The target is a permease from Actinomycetes, or possibly one domain of it: MNVTFCDRFSFDADSVHYAVELRAPALNARVDEVVAWIWDSDLTTFLEELAAEYRGWDGERIWQTNDRDLTLSAVFRSGGHVGLTWSLRPWPQAVGGWGASVTTWLEAGEQMTSLAADVRHFLTGEQP

The starting binder is a nanobody, numbered sequentially along its chain: QVQLQESGGGLVQAGGSLRLSCTTSGFTDSILPVSWFRQAPGEEREFVGAIFLFNGKKYYADSVKGRFTISRDNAKNTFYLQMNSLKTEDTAVYYCAATAYNPESGRKYKYWGQGTQVTVSS

All structures and effects described here come from computation, and none has been measured by experiment.

Round 1 changes phenylalanine 54 to tyrosine in the binder's CDR2, where the phenyl ring rests against target Arg68. Computed binding is essentially unchanged, and the starting design remains the running best. Tyr54 keeps that contact and adds a hydrogen bond to target Asn66, which may do little more than repay the cost of taking the hydroxyl out of water.

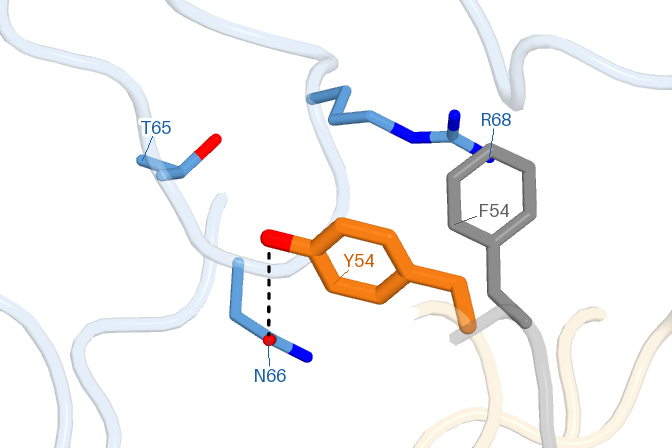
Phenylalanine 54 to tyrosine, with the old side chain gray, the new one orange, and target Thr65, Asn66 and Arg68 blue. Dashes in these pictures mark polar contacts in a single prediction; the text goes by what most predictions agree on, which may be fewer bonds.

Round 2 changes leucine 32 to tyrosine in CDR1. The leucine touches target Asp67 and Trp91. The predicted effect is negative, and the edit is dropped. Tyr32 retains both neighbors and forms a hydrogen bond to Trp91, so the contacts do not explain the loss.

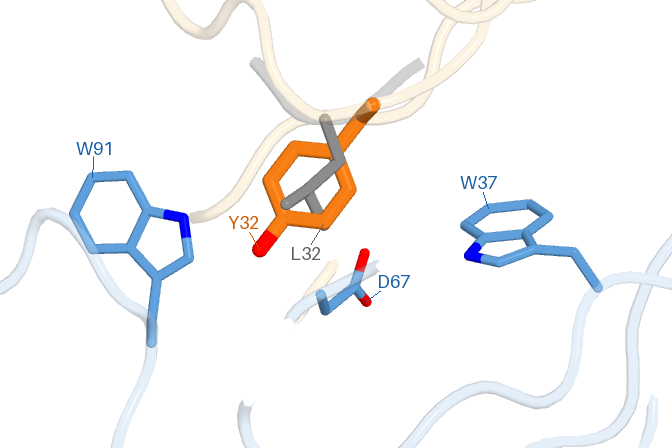
Leucine 32 to tyrosine, beside target Trp37, Asp67 and Trp91.

Round 3 pairs proline 33 to valine in CDR1 with phenylalanine 52 to histidine in CDR2. Both old residues lie against target Trp37, and the phenylalanine also meets target Trp39 and Asn66. Computed binding goes up, and both edits enter the running best. Val33 stays on Trp37, while His52 touches Trp37 and Asn66 and hydrogen-bonds to Trp39. A polar ring plausibly suits this border between aromatic and polar surface, although neither edit is tested alone.

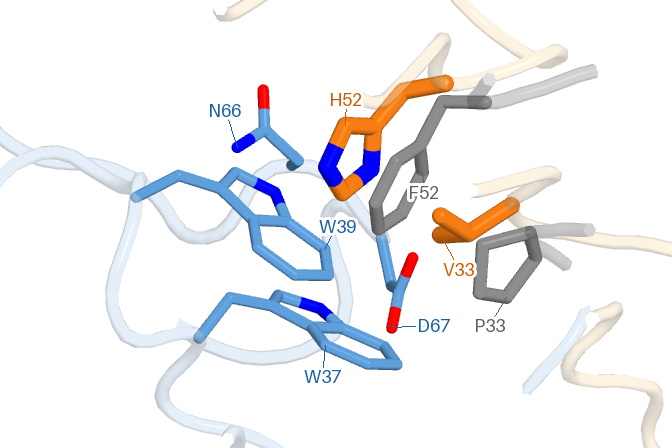
Phenylalanine 52 to histidine and proline 33 to valine, with target Trp37, Trp39, Asn66 and Asp67.

Round 4 makes an edit in each CDR: leucine 32 to arginine, alanine 50 to methionine and tyrosine 101 to glutamine. The leucine and tyrosine contact target Trp91, and the alanine sits against target Trp39. The set is predicted to be very harmful and is discarded. The variant cannot be placed reliably on the target, so its contacts are unknown. Crowding at Trp39 and poorer cover for Trp91 are both possible causes.

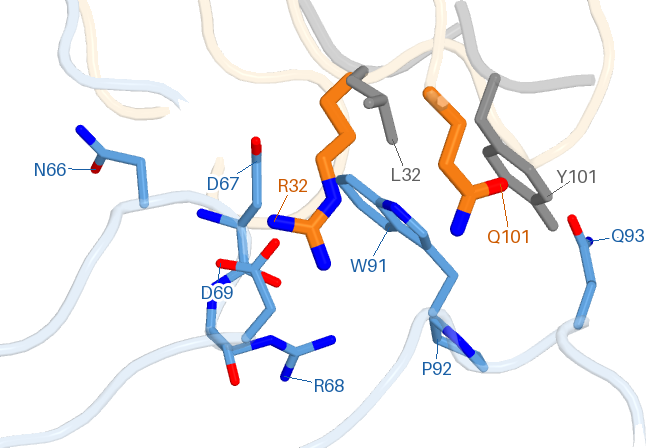
Leucine 32 to arginine and tyrosine 101 to glutamine, laid onto the earlier design's pose near target Asp67, Arg68, Trp91 and Gln93.

Round 5 combines histidine 52 to phenylalanine with tyrosine 109 to serine. The histidine hydrogen-bonds to target Trp39, whereas the tyrosine, in CDR3, has no lasting contact with the target. The pair is predicted to weaken binding and is not kept. Phe52 touches Trp39 without the hydrogen bond, and binder Asn55 loses its bond to target Asn66. This suggests that the histidine's polarity is useful, though Ser109, also out of steady contact, could act through the shape of its loop.

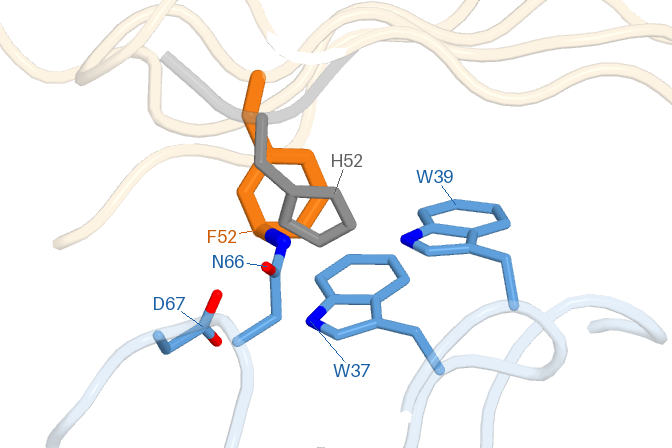
Histidine 52 to phenylalanine, among target Trp37, Trp39, Asn66 and Asp67.

Round 6 changes tyrosine 59 to tryptophan in CDR2 and threonine 99 to phenylalanine in CDR3. The tyrosine leans on target Trp39 and hydrogen-bonds to target Asn66, while the threonine touches target Trp37. Computed binding goes down, leaving the running best as it is. Phe99 extends to target His17 and Val35, but Trp59 lacks the bond to Asn66, and binder His52 loses its Trp37 contact and its bond to Trp39. The larger rings may disturb the fit of their neighbors.

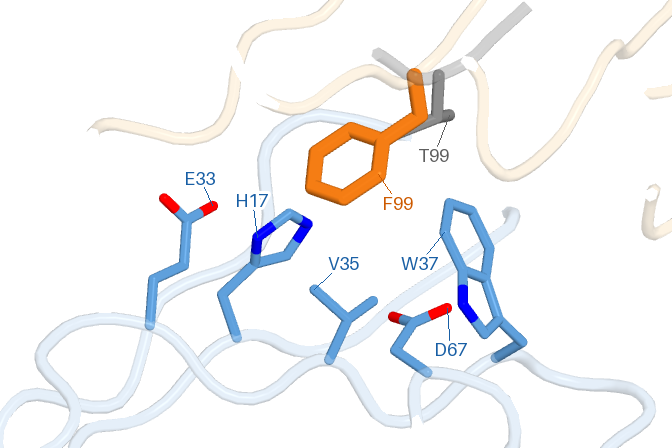
Threonine 99 to phenylalanine, near target His17, Val35 and Trp37.

Round 7 brings together alanine 50 to histidine, threonine 99 to aspartate and tyrosine 101 to valine. The old residues touch target Trp39, Trp37 and Trp91, respectively. The predicted effect is strongly negative, and none is retained. The binder shifts on the target, His50 meets Trp37 instead of Trp39, and binder His52 trades its bond to Trp39 for one to target Asp40. Added bulk at position 50 and a charge against Trp37 are plausible causes that this round cannot separate.

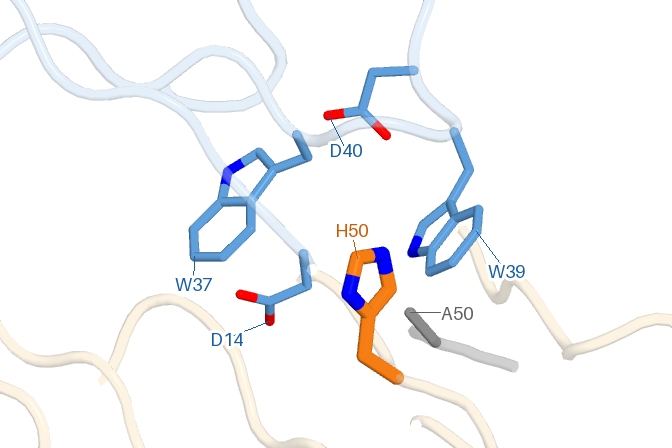
Alanine 50 to histidine, with target Asp14, Trp37, Trp39 and Asp40.

Round 8 changes only threonine 99 to histidine, at the contact with target Trp37. The edit is predicted to be harmful and is set aside. His99 still touches Trp37, but binder Leu32 and Phe54 lose their contacts with target Trp91 and Pro92, respectively, and binder Tyr59 loses its bond to target Asn66. A ring here seems to be accommodated at the expense of other parts of the interface.

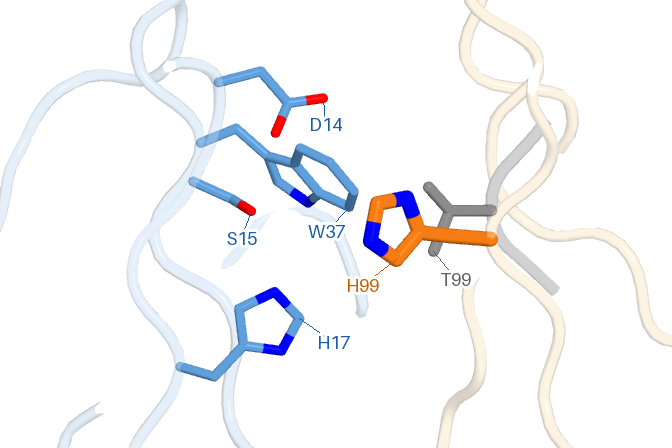
Threonine 99 to histidine, beside target Asp14, Ser15, His17 and Trp37.

Round 9 changes aspartate 29 to serine and valine 33 to tryptophan, both in CDR1. The aspartate has no consistent partner, and the valine rests on target Trp37. Computed binding goes down sharply, so the running best stands. No dependable binding geometry emerges. The likeliest inference is that an indole cannot fit where valine or proline does, although the serine may contribute.

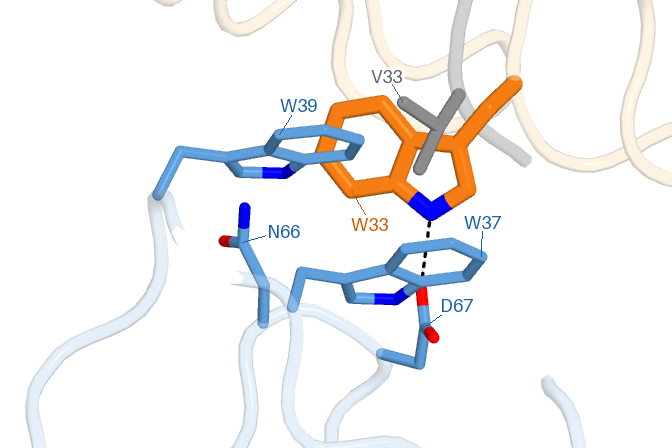
Valine 33 to tryptophan, with target Trp37, Trp39, Asn66 and Asp67.

Round 10 changes phenylalanine 54 to isoleucine. In the running best, this ring contacts target Arg68, Trp91 and Pro92. The edit is predicted to strengthen binding and is carried forward. Ile54 keeps Arg68 and Pro92 and exchanges Trp91 for target Asp67, to which binder His52 now hydrogen-bonds. Since tyrosine makes no difference here, the gain may come from a compact, branched side chain letting CDR2 settle against the target loop.

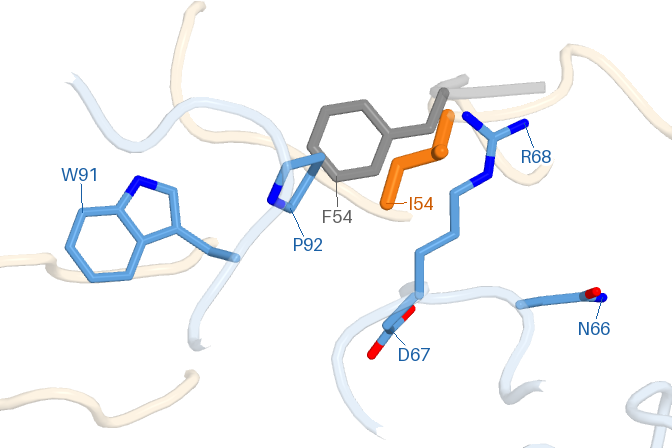
Phenylalanine 54 to isoleucine, among target Asp67, Arg68, Trp91 and Pro92.

Round 11 changes histidine 52 to arginine. The histidine now touches target Asn66 and Asp67 and hydrogen-bonds to the latter. The predicted effect is negative, and histidine stays. Arg52 forms a salt bridge with Asp67 and hydrogen bonds to Asn66, while binder Ile54 loses touch with Asp67. These attractive contacts may not cover the cost of ordering and desolvating a long, charged side chain.

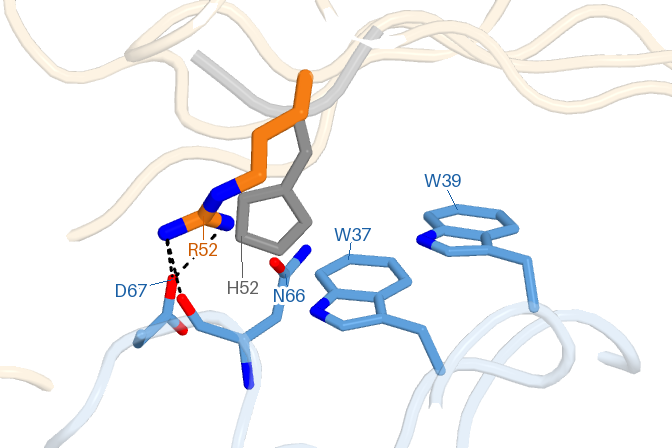
Histidine 52 to arginine, near target Trp37, Trp39, Asn66 and Asp67.

Round 12 combines leucine 32 to isoleucine, serine 35 to isoleucine and arginine 107 to tyrosine. In CDR1, the leucine grazes target Asp67 and the serine hydrogen-bonds to target Asp14. In CDR3, the arginine forms a salt bridge with target Glu33. Together the edits are predicted to weaken binding, and they are dropped. Ile32 remains marginal, Ile35 reaches target Trp37 and Trp39, and Tyr107 lies against target Asp32 and Glu33. Losing a positive charge beside these acids may outweigh the added nonpolar contact.

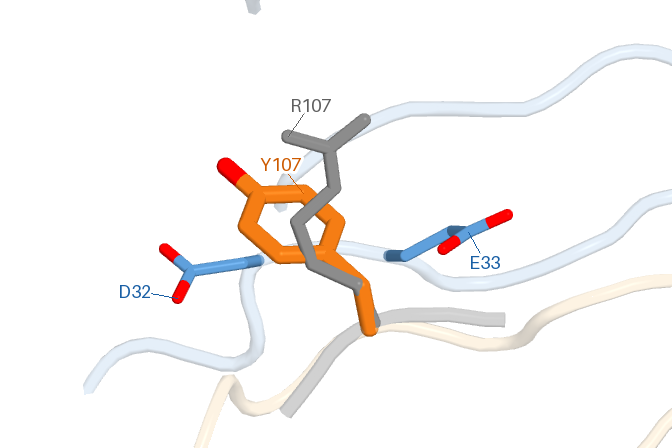
Arginine 107 to tyrosine, beside target Asp32 and Glu33.

Round 13 pairs valine 33 to proline with arginine 107 to lysine. The valine touches target Trp37 and Trp39, and the arginine pairs with target Glu33. Computed binding goes down, and neither edit is kept. Pro33 meets both tryptophans, but Lys107 only brushes Glu33. The lost salt bridge could be responsible, as could proline's constraint on the backbone.

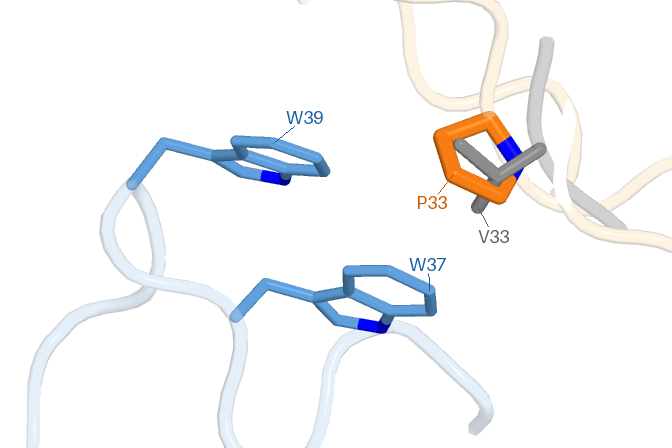
Valine 33 to proline, with target Trp37 and Trp39.

Round 14 changes histidine 52 to glutamine, threonine 99 to leucine and proline 103 to arginine. The histidine bonds to target Asp67, the threonine touches target Trp37, and the proline, in CDR3, rests on target Trp91. This combination is predicted to be harmful, and the running best is unchanged. Gln52 bonds to target Asn66 instead, Leu99 adds contacts with target Phe11 and His17, and Arg103 finds no stable partner. Binder Ile54 also leaves target Asp67 and Arg68, so a looser fit against the target loops may account for the loss.

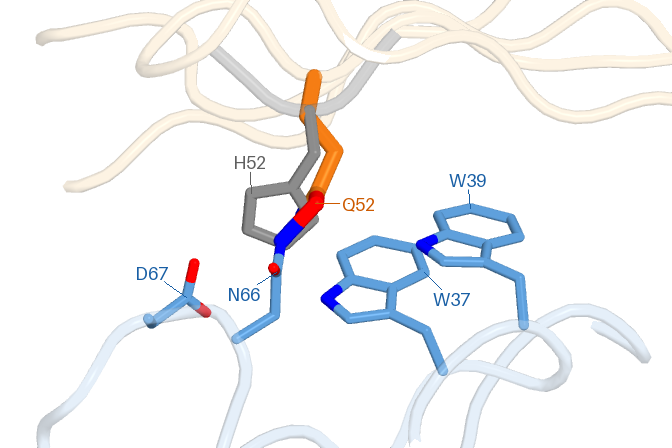
Histidine 52 to glutamine, among target Trp37, Trp39, Asn66 and Asp67.

Round 15 combines serine 35 to isoleucine, tyrosine 59 to phenylalanine and tyrosine 101 to glutamate. The serine bonds to target Asp14, Tyr59 touches target Trp39 and bonds to target Asn66, and Tyr101 lies on target Trp91. The predicted effect is positive, and all three join the running best.

Ile35 contacts target Trp37 and Trp39, Phe59 spans target Trp39 and Asp40, and Glu101 keeps Trp91 while bonding to the backbone of target Gln93. Both abandoned polar groups find new partners, as binder Arg45 forms a salt bridge with Asp14 and binder Asn55 bonds to Asn66. Better cover for the tryptophans, with polar groups still paired, is a reasonable explanation. No single edit can take the credit, especially as Ile35 also appears in the unfavorable set of round 12.

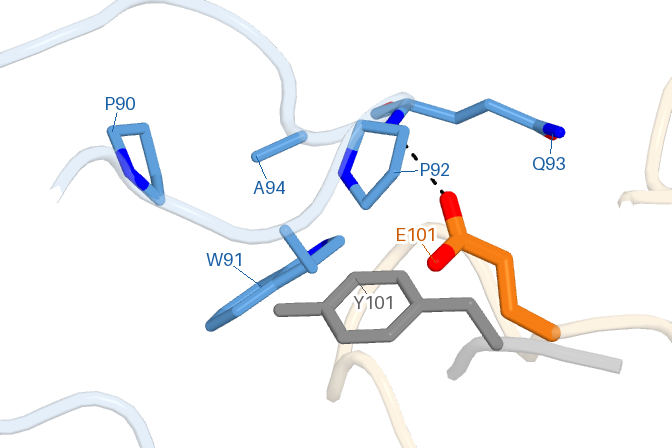
Tyrosine 101 to glutamate, beside the target segment from Pro90 to Ala94.

Round 16 changes lysine 110 to proline in CDR3, where the lysine forms salt bridges with target Asp12 and Asp14. The edit is predicted to weaken binding greatly and is rejected. Pro110 touches only target Phe11, and binder Glu101 and Pro103 lose their hydrogen bonds to target Gln93 and Trp91. New salt bridges elsewhere do not compensate. Proline probably both removes a well-placed charge and distorts CDR3.

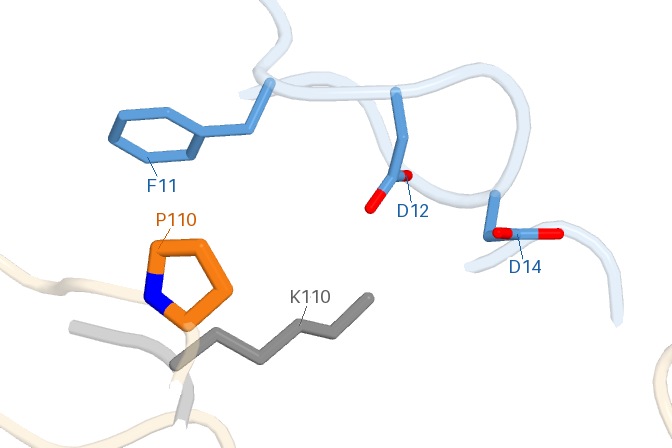
Lysine 110 to proline, near target Phe11, Asp12 and Asp14.

The best design overall comes from round 15 and carries Val33, Ile35, His52, Ile54, Phe59 and Glu101. Its computed binding is far better than that of the starting nanobody, and its interface is modelled with confidence.

Its sequence is: QVQLQESGGGLVQAGGSLRLSCTTSGFTDSILVVIWFRQAPGEEREFVGAIHLINGKKFYADSVKGRFTISRDNAKNTFYLQMNSLKTEDTAVYYCAATAENPESGRKYKYWGQGTQVTVSS

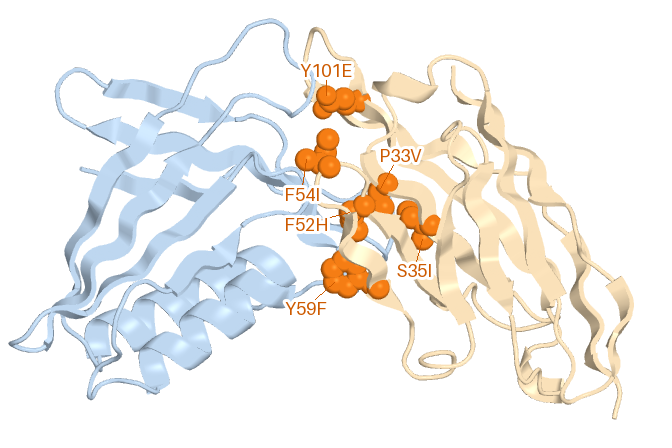
The whole final complex, with the target pale blue, the binder pale orange, and side chains that differ from the start as orange spheres.

The predictions favor a binder that covers target Trp37 and Trp39 with closely fitting, mostly nonpolar side chains. Binder Val33, Ile35, Ala50 and Thr99 supply the compact ones, and Phe47 and Phe59 add rings against Trp39. Along the target loop from Asn66 to Arg68, they favor a small polar ring at binder position 52, a branched aliphatic residue at 54 and a hydrogen-bonding partner at 55. Of the retained edits, only isoleucine 54 is shown to be helpful on its own in these predictions.

Around this core, the favored design meets target Asp12 and Asp14 with the positive charges of binder Lys110 and Arg45. Binder Lys108 hydrogen-bonds to target Glu33, and binder Glu101 and Pro103 hold the target loop from Trp91 to Gln93. Arginine is the safer choice at binder position 107, although it is replaced only alongside other edits and has no steady contact in the final model.

The predictions disfavor proline at binder position 110, tyrosine at 32, arginine at 52 and histidine at 99. With less certainty, because the edits come in groups, they also disfavor bulky residues at 33 and 50 and the other replacements tried for Thr99. Extra contacts are a poor guide on this surface, since a larger side chain often gains its own while its neighbors lose theirs.